A phenylalanine on one of the target's helices lies amid the binding site, in the company of other hydrophobic side chains, a few positive charges and a loop with an accessible backbone. The target is an anti-sigma factor antagonist from Betaproteobacteria, and the binder is a nanobody.

Target sequence: MSFEHYSSDEQGARLVSLKGRIDSATASAFEQAVQDLFATPGARALLDFAAVDYISSAGLRVVLMAAKRAKQAQGRLLLCSLPQHVREVFEISGFLKIIDSVTDRNEGFRQLAA

Starting nanobody: EVQLVESGGGLVQPGGSLRLSCAASGFTHDIYIEHWVRQAPGKGLEWIGRIILFGVTDYAPSLKSLVTISRDNSKNTLYLQMNSLRAEDTATYYCVRMDIKSIHRRTYHWGQGTTVTVSS

Co-folded model of the target and the binder:
Amino acid sequence: MSFEHYSSDEQGARLVSLKGRIDSATASAFEQAVQDLFATPGARALLDFAAVDYISSAGLRVVLMAAKRAKQAQGRLLLCSLPQHVREVFEISGFLKIIDSVTDRNEGFRQLAA
Amino acid sequence: EVQLVESGGGLVQPGGSLRLSCAASGFTHDIYIEHWVRQAPGKGLEWIGRIILFGVTDYAPSLKSLVTISRDNSKNTLYLQMNSLRAEDTATYYCVRMDIKSIHRRTYHWGQGTTVTVSS
């Protein structure tokens, strides 16, 4: 099982669509996909997890560091379409106090436009 | 070998303050949640609060104004500051660390506890 991603600029934000497994073998590719999202101050980005099968602690670290970079750049990062098993880890850990999430892409773009 | 060691407990008068410490060693994971939990004599466990990445804290509503959880990363030590102590705060206080390895794999580690007695 591999990791794939696709990025596009839509409605004034960067959408990063993620697919597959985010584990210790693929976390660096995930980091490369997100590391520059907030190089520009005030940048807005949406990460779409709809096709993510698995995320390890290495992948969670990449997400949390991206959220930190967003805050430092006075930008905004949203996660969307978290599969139930991924969302449960974020909820139990309290990480949703650090990272905003929404149900789907459409809600994500609406919130980023506000 | 992982270890959590609480300290700082003892006898304190009502209205006093106390800071408990929890020194961690042997842990290798960098994504984890640290909690304080207490157990009064003859009672069940009571969750006090937690600290997560970036220093964000979350507390039991009934204790929110009375306690503060903090962390010194250079000493790998978790703290619980308790103020305005009351007899009902008499308990054994435990630190608990939840390491997150993956979506489906979490491990919990408990310290041995430190006893606080609030008595006039």
């Amino acid at each position: 099982m591999s990791f794939e991603h696709y990025s596009s600029d839509e409605q004034g934000a960067r959408l990063v669509s993620l697919k597959g497994r985010i584990d210790s073998a693929t976390a660096s590719a995930f980091e490369q996909a997100v590391q520059d999202l907030f190089a520009t101050p005030g940048a807005r980005a949406l990460l779409d997890f709809a096709a993510v099968d698995y995320i390890s602690s290495a992948g969670l670290r990449v997400v949390l560091m991206a959220a930190k970079r967003a805050k430092q750049a006075q930008g905004r990062l949203l996660l969307c379409s978290l599969p139930q098993h991924v969302r449960e880890v974020f909820e139990i850990s309290g990480f949703l106090k650090i990272i905003d999430s929404v149900t789907d892409r459409n809600e994500g773009f609406r919130q980023l436009a506000a | 070998e992982v270890q959590l060691v609480e300290s700082g407990g003892g006898l304190v008068q009502p209205g006093g303050s106390l800071r408990l410490s929890c020194a961690a060693s042997g842990f290798t994971h960098d994504i984890y949640i640290e909690h304080w939990v207490r157990q009064a004599p003859g009672k069940g466990l009571e969750w006090i609060g937690r600290i997560i990445l970036f220093g964000v804290t979350d507390y039991a509503p009934s204790l929110k104004s009375l306690v503060t959880i903090s962390r010194d990363n250079s000493k790998n030590t978790l703290y619980l500051q308790m103020n305005s102590l009351r007899a009902e705060d008499t308990a054994t206080y435990y630190c608990v660390r939840m390491d997150i390895k993956s979506i489906h794999r979490r491990t919990y580690h408990w310290g041995q506890g430190t006893t606080v007695t609030v008595s006039s």

Every structure and binding effect here is predicted by computer, and none is measured in a laboratory. Residues are numbered sequentially along each chain, not by an antibody scheme. Each design is made from the best so far, called the incumbent, which at first is the starting nanobody.

## Position 58

How does binding shift, if at all, when the binder's Asp58 is swapped to Asn?

It is predicted to shift downward, so the incumbent stays. Asp58, in CDR2, forms a salt bridge with the target's Lys97. Asn has a similar shape but no charge, so losing that attraction is a plausible cause, though the variant cannot be placed reliably on the target.

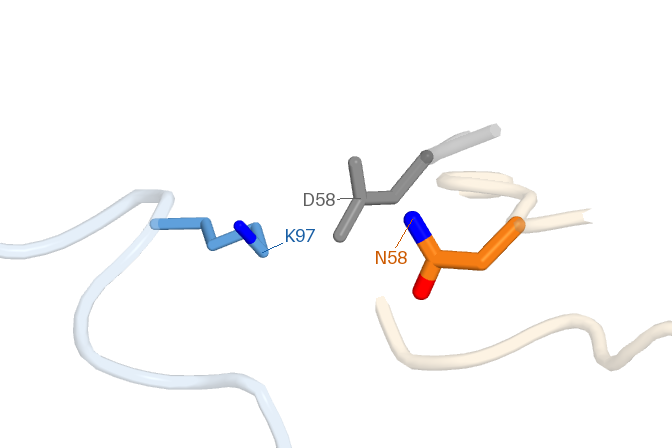
Asp58 to Asn near the target's Lys97, with the old side chain in gray, the new one in orange and the target in blue. Only one of the repeated predictions is pictured each time, with dashes for its possible hydrogen bonds; some don't hold up in repeat predictions, and the text doesn't count them.

## Position 98

Is binding preserved when the binder's Met98 goes to Leu?

Yes, predicted binding is essentially preserved, and the incumbent stays. Met98, in CDR3, rests against the target's Ile92, which the shorter Leu only grazes. The binder's Val56 also loses touch with the target's Lys97. Neither contact seems decisive here.

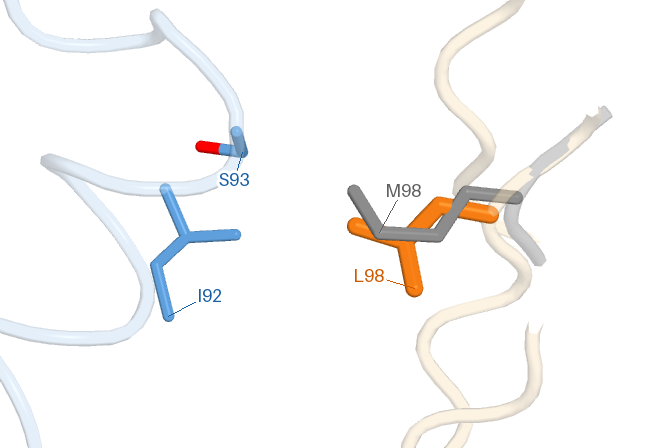
Met98 to Leu beside the target's Ile92 and Ser93.

## Positions 31 and 103

What is the call on the binder swaps Ile31 to Tyr and Ile103 to Met: keep, cut or indifferent?

Indifferent; computed binding is flat, and neither is carried forward. In CDR1, Tyr31 still meets the target's Phe95 but trades Ser57 and Arg61 for Leu64 and Ser93. In CDR3, Met103 reproduces what Ile does, fitting among the target's Tyr54, Ile55, His85, Val86 and Val89 with a backbone hydrogen bond to Ile55. Both positions appear to accept another largely hydrophobic side chain, at least in combination.

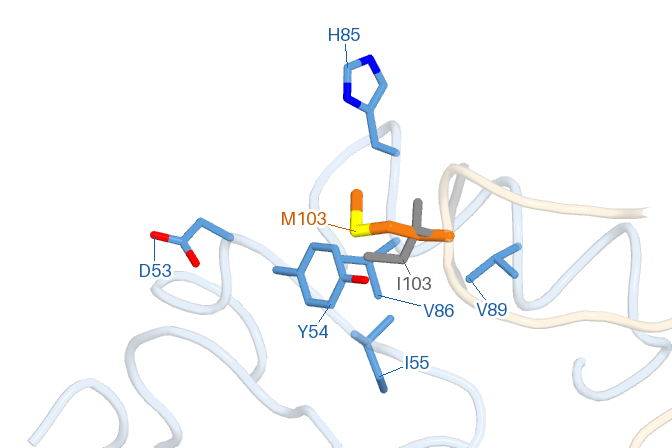
Ile103 to Met among the target's Tyr54, Ile55, His85, Val86 and Val89.

## Positions 33 and 103

Does the binder hold on more tightly with Ile33 to Phe and Ile103 to Asn?

Seemingly not; its modelled grip loosens greatly, and both swaps are dropped. In the incumbent, Ile33 of CDR1 touches the target's Ser93, while Ile103 occupies the mostly hydrophobic patch around the target's Val89. The variant has no dependable bound structure. Phe may be too bulky, or Asn too polar, but this design cannot separate the two.

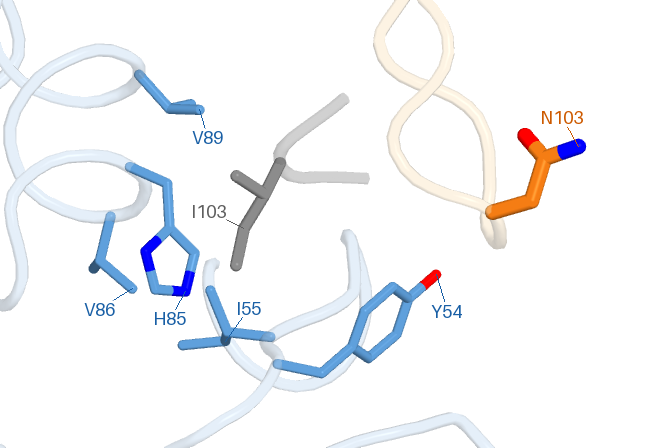
Ile103 to Asn, laid onto the earlier design's pose, with the target's Tyr54, Ile55, His85, Val86 and Val89.

## Position 53

With Leu53 to Pro, does the binder retain, exceed or fall short of the incumbent's binding?

It exceeds it in the prediction and becomes the incumbent. Leu53, in CDR2, reaches only the target's Leu64, whereas Pro also meets Phe95 and Ile98. Elsewhere, the binder's Ile31 and Ile100 gain backbone hydrogen bonds to the target's Ser57, while its Val56 leaves the target's Lys97. Proline is compact and restricts the backbone, which may help the loop settle against this hydrophobic surface.

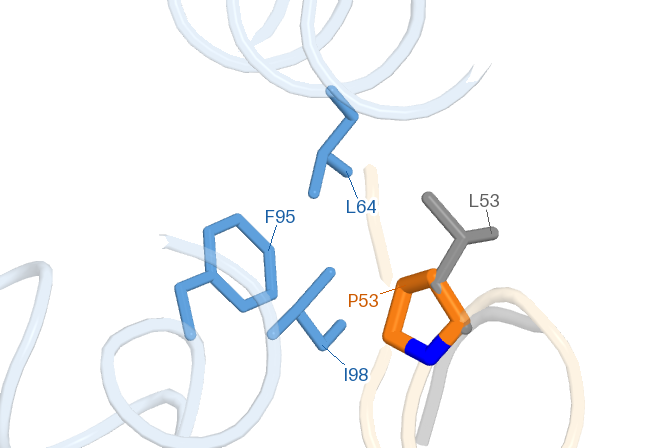
Leu53 to Pro beside the target's Leu64, Phe95 and Ile98.

## Positions 33 and 103 again

Which way does binding move, if at all, with the binder swaps Ile33 to Val and Ile103 to Val?

Predicted binding moves upward, and both join Pro53 in the incumbent. Val33 keeps the contacts that Ile has by now with the target's Ser93 and Phe95. Val103 keeps its neighbours and its backbone bond to the target's Ile55, and picks up Val86. The binder's Ile52 also gains contact with the target's Phe95. Val is one carbon smaller than Ile but likewise branches next to the backbone, so it may allow a closer fit. Neither swap can be credited alone.

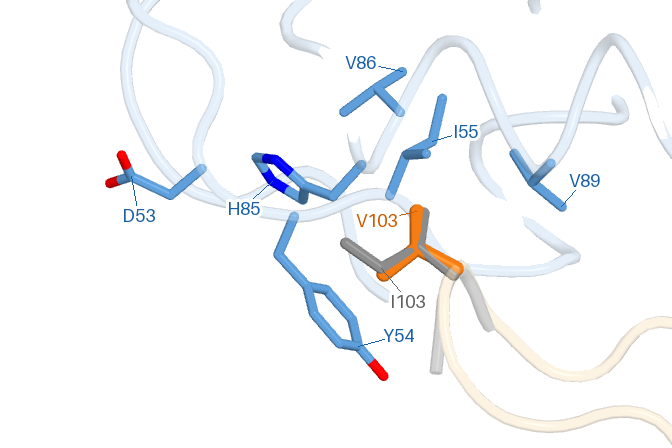
Ile103 to Val among the target's Tyr54, Ile55, His85, Val86 and Val89.

## Position 33

Is binding preserved when the binder's Val33 becomes Leu?

No, it is predicted to be sharply reduced, so Val stays. Leu still touches the target's Ser93 but loses Phe95. The binder's Ile52 moves from the target's Phe95 to Gly94, and its His29 and Ile31 lose contacts with the target's Arg61 and Leu64, respectively. Since Ile is the same size as Leu and is tolerated here, shape is the likely issue: Leu branches farther from the backbone.

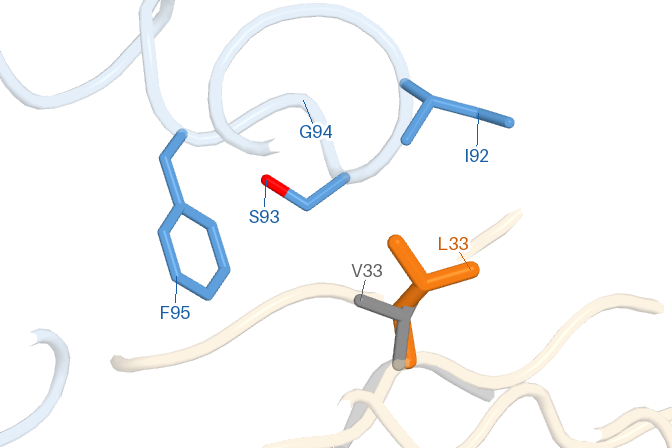
Val33 to Leu near the target's Ile92, Ser93, Gly94 and Phe95.

## Positions 31 and 101

Keep, cut or indifferent: how do the binder swaps Ile31 to Asp and Lys101 to Leu fare?

Cut; computed binding worsens greatly. Ile31 lies against the target's Arg61, Leu64 and Phe95, while Lys101, in CDR3, makes a backbone hydrogen bond with the target's Ser57. No trustworthy complex emerges for the variant. A charge beside Leu64 and Phe95 could be costly, whereas Leu could in principle keep a backbone bond, but the pair alone cannot assign the blame.

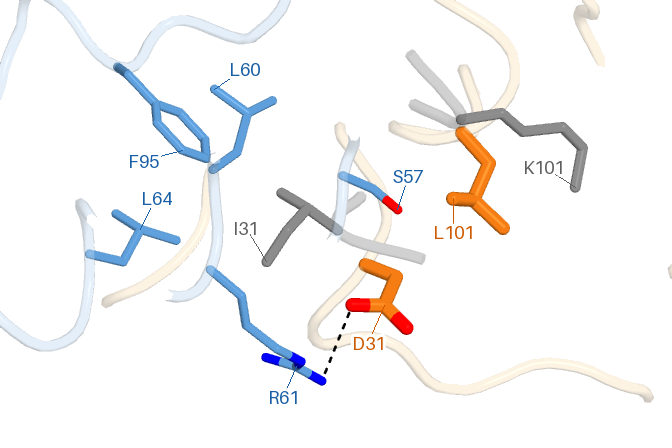
Ile31 to Asp and Lys101 to Leu, with the target's Ser57, Leu60, Arg61, Leu64 and Phe95.

## Positions 30 and 102

Do Asp30 to Ser and Ser102 to Gly give the binder a tighter hold?

Seemingly not; the predicted hold is far looser, and the incumbent stays. Asp30, in CDR1, touches the target's Ser57 and, in the starting design, pairs with its Arg61. Ser102, in CDR3, leans on the target's Tyr54. The variant's placement is uncertain. Removing a negative charge near Arg61 may hurt, as may the flexibility Gly brings to CDR3.

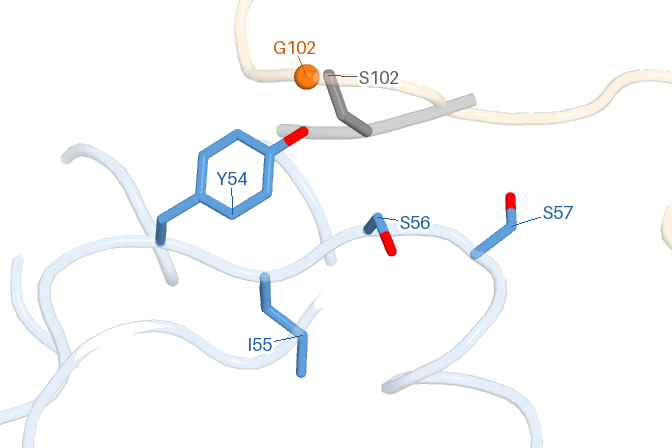
Ser102 to Gly beside the target's Tyr54, Ile55, Ser56 and Ser57.

## Positions 30 and 103

Does a binder with Asp30 to Asn and Val103 to Lys match, exceed or fall short of the incumbent?

Its modelled binding falls far short, and neither swap is kept. No reliable structure shows the new contacts. Lys would bring a long, charged side chain to where Val nestles against the target's Ile55, Val86 and Val89, which seems a poor match. Asn also removes the charge at binder position 30, so either swap may contribute.

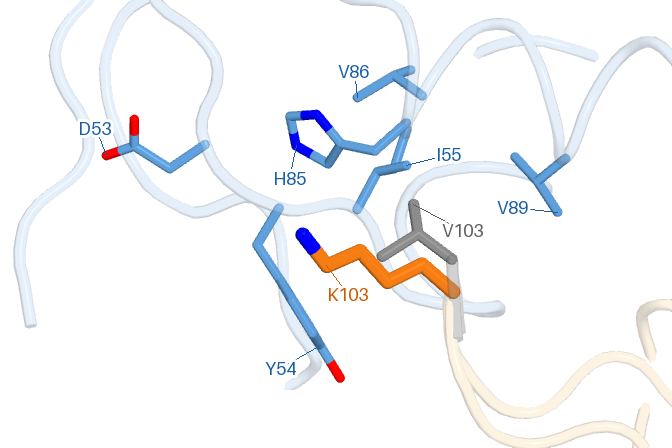
Val103 to Lys, laid onto the earlier design's pose, with the target's Tyr54, Ile55, His85, Val86 and Val89.

## Positions 100 and 106

Does binding shift with the binder swaps Ile100 to Gln and Arg106 to Thr?

It shifts steeply downward in the prediction, so the incumbent stays. Both residues sit in CDR3. Ile100 contacts the target's Phe95 and makes a backbone hydrogen bond to Ser57, while Arg106 only brushes the target's Val89 and Ile92. A polar Gln against the aromatic ring is the more obvious suspect, but the swaps are not separated and the variant finds no convincing position on the target.

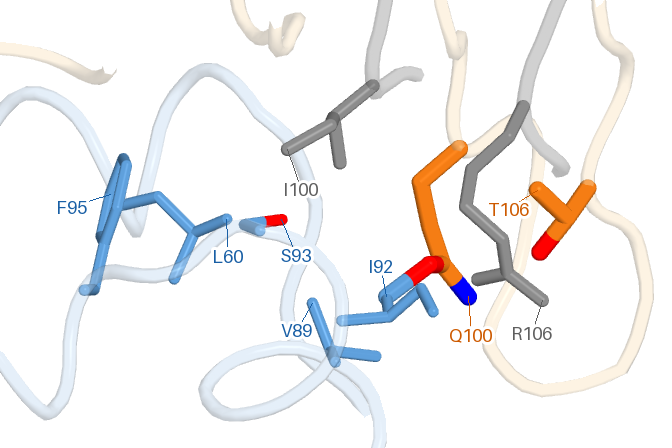
Ile100 to Gln and Arg106 to Thr, with the target's Leu60, Val89, Ile92, Ser93 and Phe95.

## An amide at position 33

Is binding preserved with the binder swap Val33 to Asn?

No, computed binding is reduced, and Val stays. Asn makes a hydrogen bond to the backbone of the target's Ser93 but gives up Val's packing against Ser93 and Phe95. The binder's Ile52 loses the target's Phe95 too, and its Phe54 loses the target's Met65. The new bond apparently does not repay the lost hydrophobic contact.

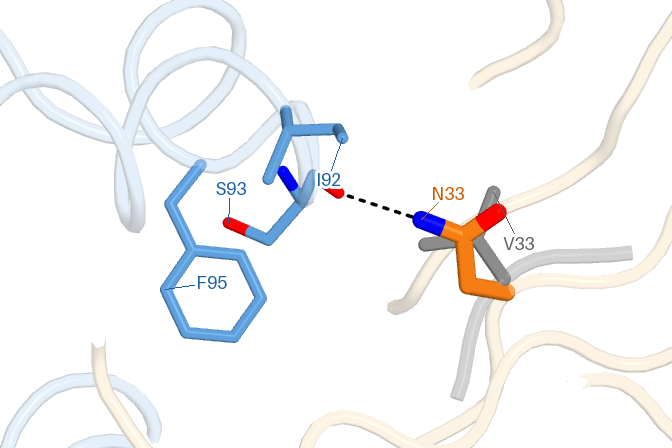
Val33 to Asn near the target's Ile92, Ser93 and Phe95.

## Position 53 again

What is the call on the binder's Pro53 to Trp: keep, cut or indifferent?

Cut; binding is predicted to be much worse. Trp touches the target's Leu64 and Phe95 just as Pro does, but the binder's Ile31 loses both, and its His29 loses a backbone hydrogen bond to the target's Arg61. Other CDR2 residues gain contacts without rescuing the design. The large ring may crowd CDR1 away from the hydrophobic surface that the loops share.

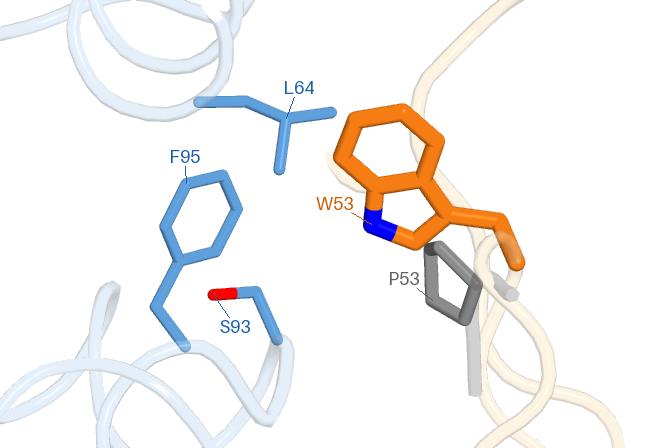
Pro53 to Trp, with the old binder laid onto the new pose, near the target's Leu64, Ser93 and Phe95.

## Position 31

Does the binder hold on more tightly with Ile31 to Asp alone?

Seemingly not; its computed grip is far weaker, and Ile stays. No credible bound arrangement replaces the one in which Ile31 meets the target's Arg61, Leu64 and Phe95. Burying a carboxylate probably costs more than any attraction to Arg61 returns. This swap is enough to account for the earlier loss alongside Lys101 to Leu, whose own effect remains unknown.

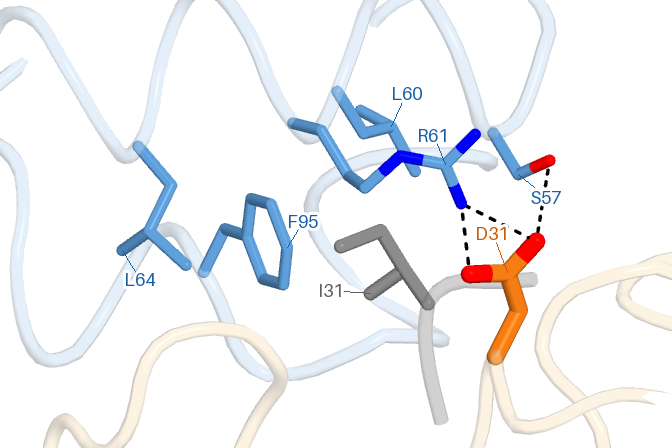
Ile31 to Asp among the target's Ser57, Leu60, Arg61, Leu64 and Phe95.

## Position 31 again

With Ile31 to Val, does the binder retain, exceed or fall short of the incumbent's binding?

It is predicted to retain it, so the incumbent is unchanged. Val keeps the target's Arg61 and Phe95, meets Leu60 in place of Leu64, and touches Ser57 without the backbone hydrogen bond. The target's Arg61 exchanges its bond with the binder's His29 for a salt bridge with the binder's Asp30. Covering Phe95 with a hydrophobic group seems to matter more here than exact size.

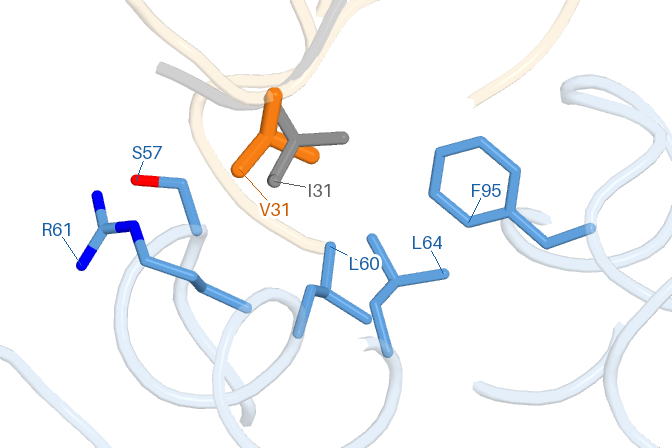
Ile31 to Val among the target's Ser57, Leu60, Arg61, Leu64 and Phe95.

## An aromatic ring at position 33

How does binding shift, if at all, when the binder's Val33 goes to Tyr?

Modelled binding drops a long way, and Val stays. Tyr still contacts the target's Ser93 and Phe95, and the loss elsewhere is between the binder's Val103 and the target's Tyr54. These contacts do not explain so large a fall. Limited room is a reasonable inference, consistent with the Leu design and the earlier one containing Phe.

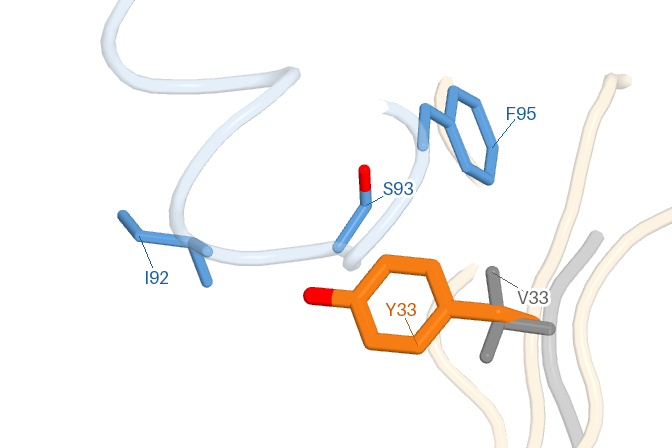
Val33 to Tyr near the target's Ile92, Ser93 and Phe95.

## Position 29

Is binding preserved when the binder's His29 is swapped to Asp?

Preserved and improved, according to the prediction, and this design becomes the incumbent. His29, in CDR1, makes a backbone hydrogen bond to the target's Arg61, whereas Asp29 has no lasting contact with the target. Its neighbour Asp30, however, regains the salt bridge with Arg61. The benefit may be indirect, through loop shape or added negative charge. The bridge alone may not explain it, since it also appears with Ile31 to Val without a gain.

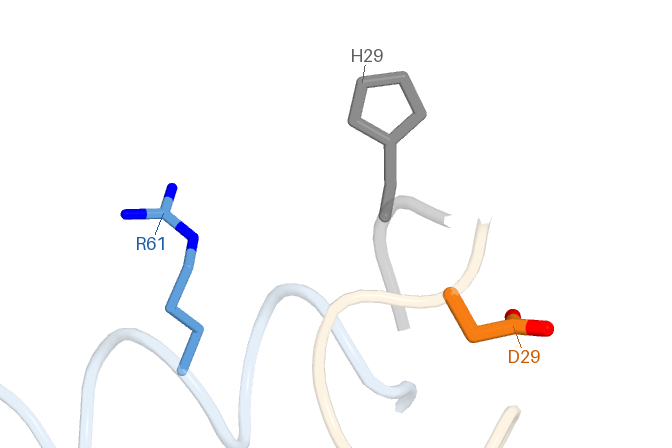
His29 to Asp near the target's Arg61.

## What this target wants

The best design overall carries His29 to Asp, Ile33 to Val, Leu53 to Pro and Ile103 to Val. Its predicted binding is far better than that of the starting nanobody, and its interface is modelled with confidence.

Final nanobody: EVQLVESGGGLVQPGGSLRLSCAASGFTDDIYVEHWVRQAPGKGLEWIGRIIPFGVTDYAPSLKSLVTISRDNSKNTLYLQMNSLRAEDTATYYCVRMDIKSVHRRTYHWGQGTTVTVSS

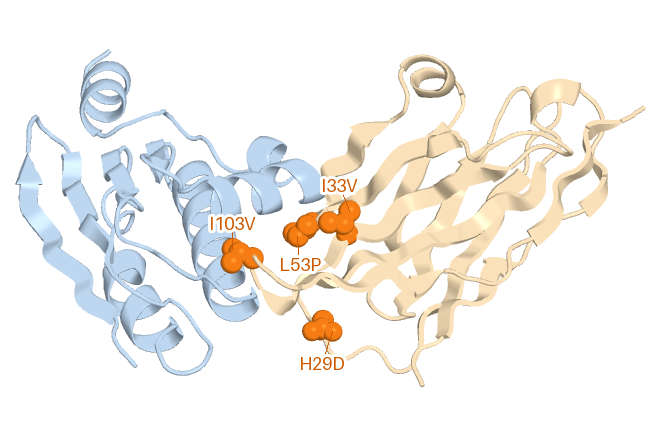
The whole final complex, with the target in pale blue, the binder in pale orange and the side chains that differ from the start as orange spheres.

The predictions favor a closely fitted hydrophobic cluster around the target's Phe95, built from binder positions 31, 33, 52, 53 and 100. Position 33 does best with a small side chain that branches next to the backbone, such as Val, and position 53 with Pro. Position 31 is more forgiving, accepting Ile, Val and, in a paired swap, Tyr. The binder's Phe54, never varied, extends this cluster toward the target's Leu64, Met65 and Ile98.

In CDR3, the favored designs place Val, Ile or Met at position 103, against the target's Ile55, His85, Val86 and Val89. They also keep backbone hydrogen bonds from binder positions 101 and 103 to the target's Ser57 and Ile55. Around the edges, the predictions favor Asp at binder positions 29 and 30, near the target's Arg61, and at 58, near its Lys97.

They argue against Asp at binder position 31, Leu, Asn or Tyr at 33, Trp at 53 and Asn at 58. Polar or charged side chains at 100 and 103, Gly at 102 and loss of the charge at 30 also look risky, though that evidence comes only from paired swaps.